A nanobody against a chagasin domain from Chloroflexales

The binder covered a patch of beta strands and neighbouring proline-rich loops on the target, a proteinase inhibitor I42 chagasin domain-containing protein from Chloroflexales. No experiments were involved: all structures and binding effects were computed.

Target sequence: MVVTLPPASPEVTLAVGQVIRLIPPQDAAGWNISYSDDILTMLTAADQVDHPGDTGWQLRAIRPGQTDAMVTSRPEPCPTSQPCSPPVMQFTLSVIVRT

Starting nanobody: QVQLVESGGGLVQAGGSLRLSCAASGRTSSIQLMGWFRQAPGKEREIVGAIFWKTGITYYADSVRGRVTISRDYAQNTVYLQMNSLKPEDTAVYYCAASENRFIMNPQSEEEYDYWGQGTQVTVSS

The two are predicted to dock like this:
């Protein structure tokens, strides 16, 4: 399953063993992602998790239950002395895993 | 229903420091974002900064960047605004705001916030 953030719905339902790909907006480079590792496991390589690009994150559902997958952009310093407001975004997706 | 109460405003000399507090009460478990806004006399209300409640990631307006710090006490449902190197142009009513939105694209926008405090006056004398 492929989900582009922000999704049309705040909830998604997976079966155990199913993989979800979360694709963040491309106007920020750095990201935090958090979720319950009892429910989901990260398949994206550890050195790419903070900067997934247009590939996004791949997560596998490993246990029935519910977790929020919370995705937050990192603030970036302005590259010039002029004021700027880099995008800061957060998406909280409810992931439901069923047998 | 969430209630927000600001405190810590007052009179301070230019170059001074002040810490504002905002206590959240009620149904606080669904809060996703806390923000600080200000409104100077004759001006529109503007963002100062915000904190994503569960991660602690912060956003600051360019006009205050480097001079303010937003922090939280998660156990007491309280957010703080530490302001340093205060200038007369920082004189304003400061408002605490909270959002329950699960998709936050614009933390600087008033439309993102569901609950607002009554405000606390900060006056910076020259």
């Amino acid at each position: 399953m492929v989900v582009t953030l922000p999704p049309a719905s705040p909830e998604v339902t997976l079966a155990v063993g199913q993989v979800i790909r979360l694709i963040p907006p491309q106007d920020a480079a750095g990201w935090n992602i958090s979720y319950s590792d009892d429910i989901l496991t990260m398949l994206t390589a550890a050195d790419q998790v903070d900067h997934p690009g247009d590939t996004g994150w791949q997560l596998r559902a490993i246990r029935p239950g519910q977790t929020d997958a919370m995705v937050t952009s990192r603030p970036e310093p302005c590259p010039t002395s002029q004021p700027c407001s880099p995008p800061v975004m957060q998406f909280t997706l409810s992931v439901i895993v069923r047998t | 229903q969430v209630q927000l109460v600001e405190s810590g405003g007052g009179l301070v000399q230019a170059g001074g420091s002040l810490r504002l507090s905002c206590a959240a009460s009620g149904r606080t478990s669904s809060i996703q974002l806390m923000g600080w806004f200000r409104q100077a006399p004759g001006k529109e209300r503007e963002i100062v900064g915000a904190i994503f409640w569960k991660t602690g990631i912060t956003y600051y307006a360019d006009s205050v960047r480097g001079r303010v710090t937003i922090s939280r006490d998660y156990a007491q449902n309280t957010v703080y605004l530490q302001m340093n190197s205060l200038k007369p142009e920082d004189t304003a009513v400061y408002y605490c705001a909270a959002s329950e939105n699960r998709f936050i694209m614009n933390p600087q926008s008033e439309e993102e916030y569901d609950y607002w405090g009554q405000g606390t006056q900060v006056t910076v004398s020259s």

Residues are numbered sequentially along each chain, without an antibody numbering scheme. Each mutant was built on and compared with the current lead, the best design up to that point.

Consider F103W, in the binder's CDR3 loop, where Phe103 lay against the target's Pro7, Ser9, Pro10 and Phe91. Relative to the current lead, predicted affinity was lowered. The mutant could not be placed reliably, so its contacts were unknown. Proline rings make good partners for aromatics, but tryptophan may have been too bulky here.

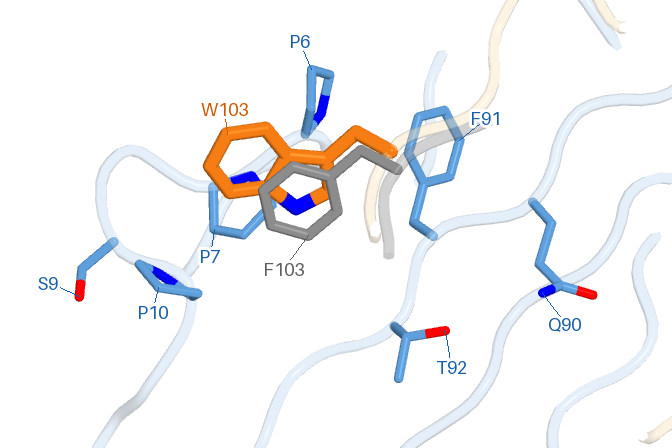
F103W near the target's Pro7, Ser9, Pro10 and Phe91, with the old side chain gray, the new one orange and target residues blue. Here and below, any dashes link polar atoms that lie close in one sampled model; the discussion ignores those that don't recur across predictions.

R102Y replaced a CDR3 arginine that formed a salt bridge with the target's Asp68, rested on Thr92 and hydrogen-bonded to it backbone to backbone. In this mutant, the modelled bond with the target was much weaker than in the current lead. No dependable pose emerged. Tyrosine lacks a positive charge, so losing the salt bridge was a likely cause.

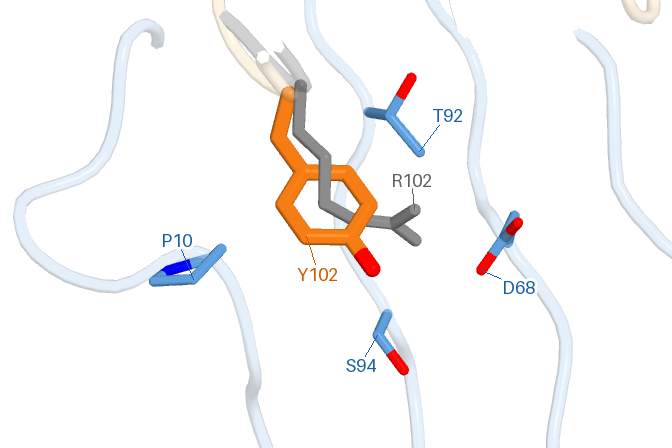
R102Y near the target's Asp68 and Thr92.

L33A+F103W shortened Leu33 in CDR1, which had no steady target contact, and enlarged Phe103 beside the target's prolines. When both were applied, contact with the target was expected to weaken sharply. The binding arrangement was uncertain. The drop exceeded that of F103W alone, suggesting that Leu33 helped support the binder's own loops.

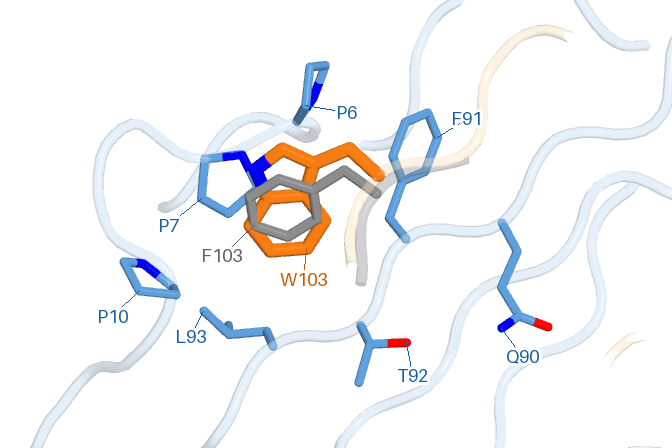
F103W from the double mutant, near the target's Pro7, Pro10 and Phe91.

Next came I104Q in CDR3, where Ile104 shared a backbone hydrogen bond with the target's Gln90. Predicted affinity fell far below that of the current lead, and the model settled on no clear complex. Glutamine could offer the same backbone bond, so the contacts did not explain this. Perhaps isoleucine's shape held the loop in position.

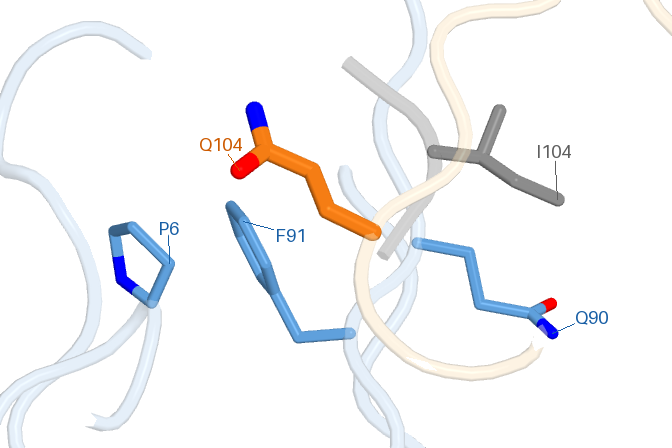
I104Q near the target's Gln90 and Phe91.

T55G+R102G removed two side chains: Thr55 in CDR2, which only grazed the target's Met70, Thr72 and Gln90, and Arg102, the partner of the target's Asp68. The mutant's computed bond with the target was far weaker than the current lead's, with no trustworthy pose. Lost charge and added flexibility were both plausible causes, and the edits could not be separated.

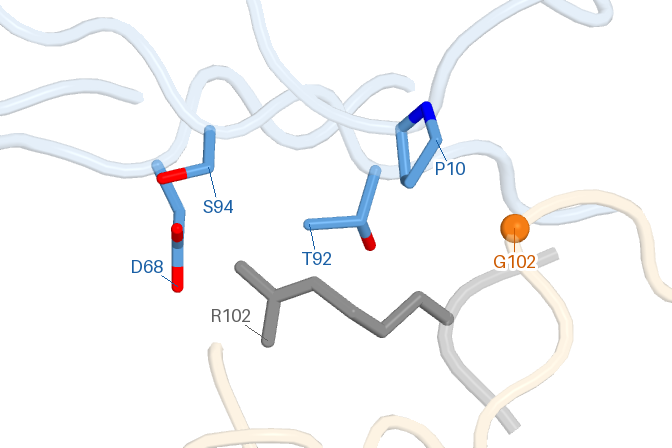
R102G from the double mutant, near the target's Asp68 and Thr92.

F52D+I57L changed CDR2, where Phe52 sat on the target's Thr72, Val88 and Gln90, and Ile57 touched Thr72. With these edits, the association was predicted to weaken greatly. The new contacts could not be established. Burying a charge on this uncharged surface would probably be costly, though the leucine may also have contributed.

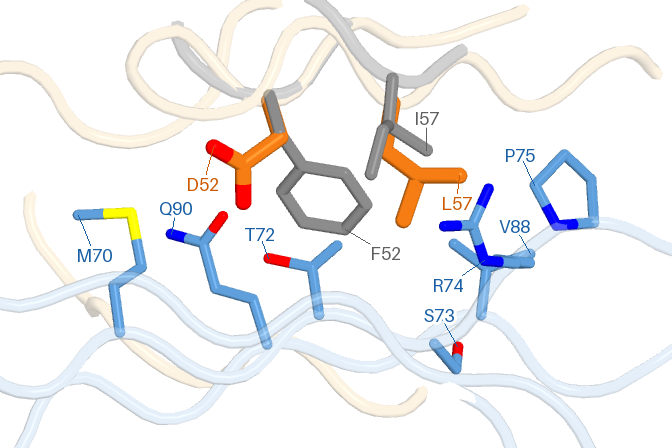
F52D+I57L laid onto the earlier design's pose, near the target's Thr72, Val88 and Gln90.

Take M105A, which trimmed a CDR3 methionine lying against the target's Met89 and Phe91. Modelled affinity was lowered relative to the current lead, and the pose became uncertain. Alanine was probably too short to cover those hydrophobic side chains.

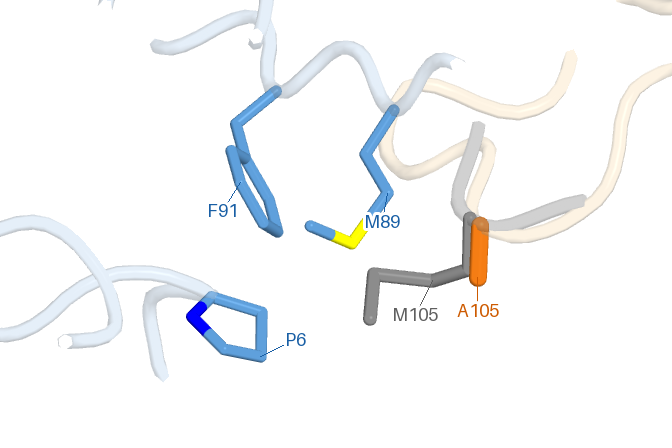
M105A near the target's Met89 and Phe91.

F52P+F103Y altered both the binder's ring over the target's Val88 and its ring against Pro7, Pro10 and Phe91. In this mutant, predicted binding was much weaker than in the current lead. No reliable complex was obtained. Proline might have distorted CDR2, or tyrosine's hydroxyl might have fitted poorly among nonpolar neighbours.

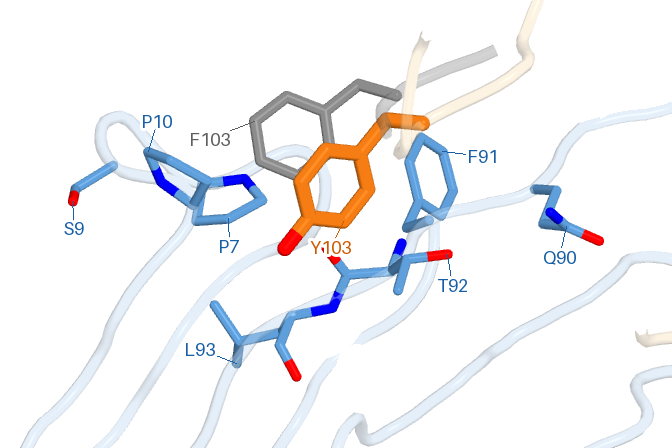
F103Y from the double mutant, laid onto the earlier design's pose near the target's Pro7, Pro10 and Phe91.

F52W+T55I enlarged Phe52, over the target's Thr72, Val88 and Gln90, and Thr55, which brushed Met70. Once these were applied, contact with the target was expected to weaken substantially. The binder's placement was unresolved. Extra hydrophobic bulk helps only where there is room, and together these residues may have crowded the strands.

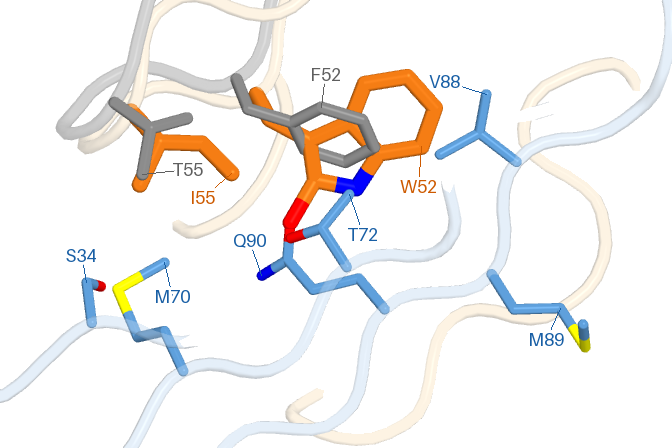
F52W+T55I near the target's Met70, Thr72, Val88 and Gln90.

Consider Q32Y+R102S. The binder's Gln32, in CDR1, hydrogen-bonded to the target's Thr92, while Arg102 contacted both Thr92 and Asp68. Against the current lead, computed affinity dropped steeply, leaving no convincing pose. Serine could not replace the salt bridge, and tyrosine may have disrupted the hydrogen bond, but their shares were unknown.

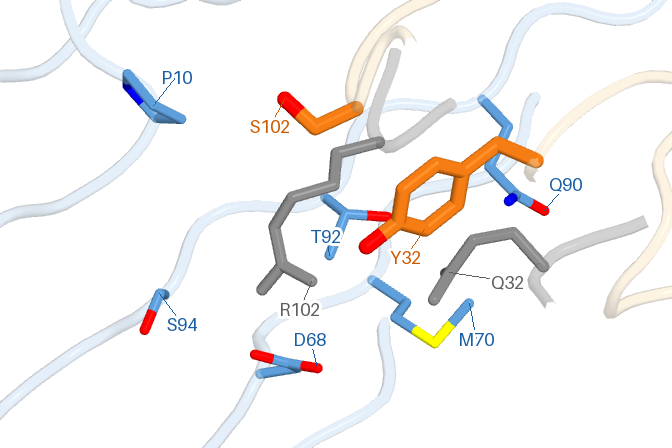
Q32Y+R102S near the target's Asp68 and Thr92.

R102Y+F103H replaced the adjacent CDR3 residues facing the target's Asp68 and its Pro7, Pro10 and Phe91 patch. The mutant's modelled bond with the target was far weaker than the current lead's, and its contacts were undetermined. R102Y alone had already caused a large predicted loss, so little could be concluded about the more polar histidine.

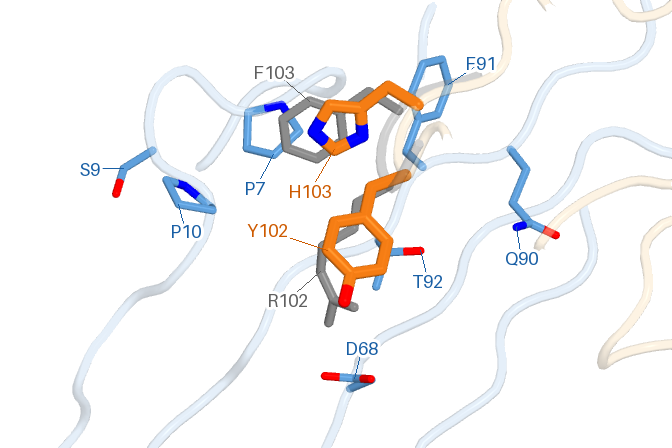
R102Y+F103H near the target's Pro7, Pro10, Asp68 and Phe91.

I104L swapped the binder's isoleucine, backbone-bonded to the target's Gln90, for its isomer. With this edit, contact with the target was predicted to weaken greatly. Again there was no secure pose, and the contacts offered no explanation. Leucine and glutamine both lack isoleucine's branch at the beta carbon, which favors an extended backbone and may have mattered for strand pairing.

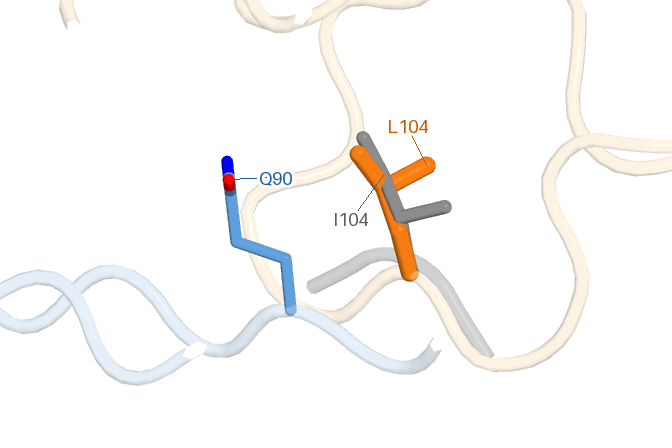
I104L beside the target's Gln90.

In F52N+Y59M, two CDR2 aromatics were exchanged, both of which had leaned on the target's Val88. Predicted affinity was much lower than in the current lead, with no well-defined complex. Losing both rings probably left the valine poorly covered, although neither edit was tested alone.

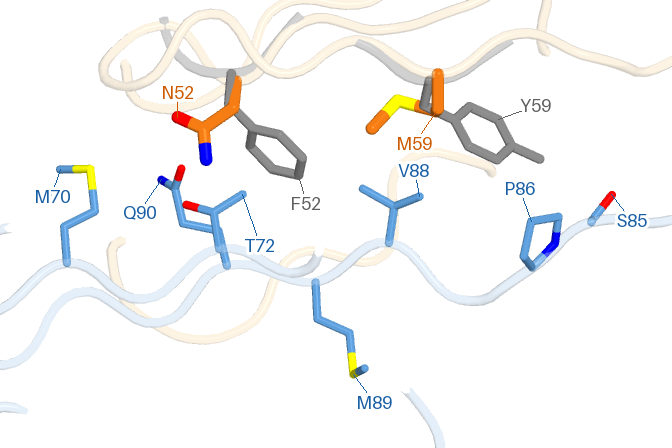
F52N+Y59M laid onto the earlier design's pose, near the target's Thr72, Val88 and Gln90.

N106D+P107Y changed CDR3 at Asn106, which had no steady target contact, and Pro107, which touched the target's Val88. In this mutant, the computed bond with the target was stronger than in the current lead, and both edits were carried forward. Asp106 settled against the target's Pro87, while Tyr107 still covered Val88 and gained a backbone hydrogen bond with it. The binder's Gln108 now touched the target's Ser85 and hydrogen-bonded to the backbones of Ser85 and Pro86, though framework Asp62 stopped resting on the target's Cys84. Proline has no backbone NH, so replacing it may have let CDR3 pair further along the target, but neither edit could be credited alone.

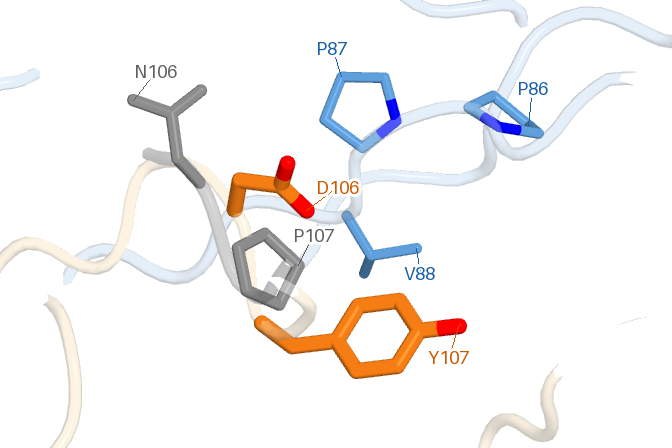
N106D+P107Y near the target's Pro86, Pro87 and Val88.

S109R changed a CDR3 serine with no steady target contact. When it was applied, contact with the target was expected to strengthen, and this mutant became the current lead. Arg109 made no lasting contact either, although the binder's Gln32 now rested on the target's Thr92. The contacts did not readily explain the gain, which may have come from an indirect effect on loop shape.

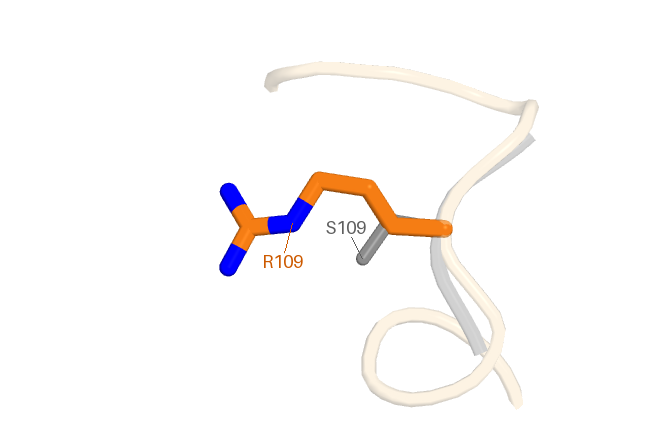
S109R, with no target residue close enough to be drawn.

Consider F52Y, which added a hydroxyl to the binder's ring over the target's Thr72, Val88 and Gln90. Relative to the current lead, predicted affinity was sharply lowered, and no firm pose remained. This lone edit suggested a snug site with little tolerance for extra size or polarity, consistent with the other mutants that had replaced Phe52.

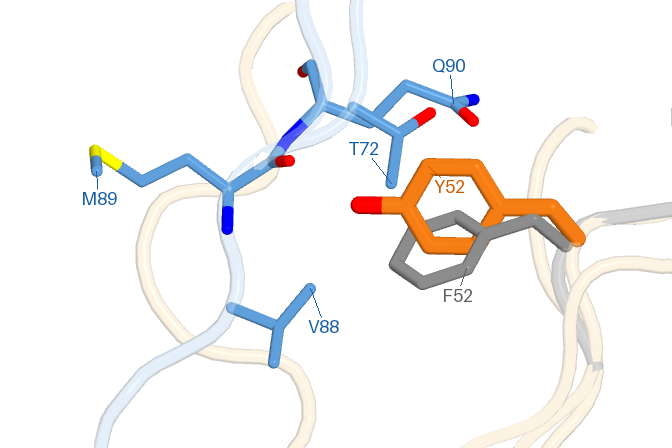
F52Y laid onto the earlier design's pose, near the target's Thr72, Val88 and Gln90.

R102P put proline in place of the binder's arginine that contacted the target's Asp68 and Thr92. The mutant's modelled bond with the target was weaker than the current lead's, so the edit was dropped. Pro102 kept the backbone bond to Thr92 and touched the target's Pro10, while Phe103 gained contact with the target's Ser9. However, the salt bridge vanished, and the binder's Gln32, Phe52 and Thr55 lost their packing against the target's Thr92, Thr72 and Met70, respectively. As with the other replacements here, the missing charge was a likely factor.

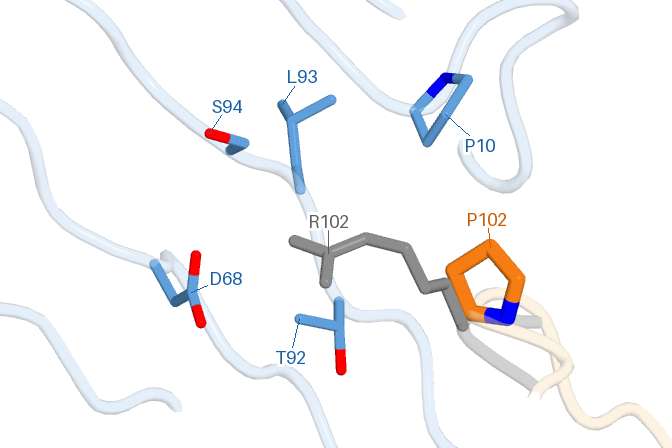
R102P near the target's Pro10, Asp68 and Thr92.

The best design overall carried N106D+P107Y+S109R. It had a confidently modelled interface and was predicted to bind far better than the start.

Final nanobody: QVQLVESGGGLVQAGGSLRLSCAASGRTSSIQLMGWFRQAPGKEREIVGAIFWKTGITYYADSVRGRVTISRDYAQNTVYLQMNSLKPEDTAVYYCAASENRFIMDYQREEEYDYWGQGTQVTVSS

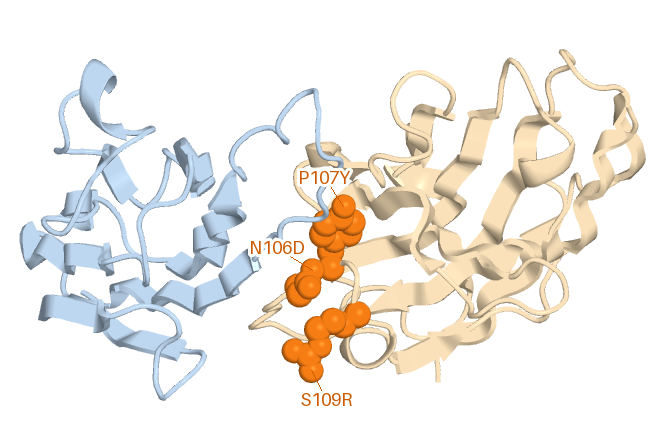
The whole final complex, with the target pale blue, the binder pale orange and the side chains that differ from the start as orange spheres.

For this target, the predictions favored a CDR3 whose backbone paired with the target's Thr92, Gln90 and Val88 through binder positions 102, 104 and 107. They favored arginine at 102 facing the target's Asp68, phenylalanine at 103 against its prolines and Phe91, isoleucine at 104, and a long hydrophobic side chain such as methionine at 105. Asp106 and Tyr107 were favored as a pair, with Gln108 reaching the target's Ser85 and Pro86, and Arg109 helped for unclear reasons. In CDR2, phenylalanine was preferred at 52, over the target's Thr72, Val88 and Gln90. The predictions argued against removing the charge at 102, enlarging the ring at 103, shortening 105, and making even conservative swaps at 52 or 104.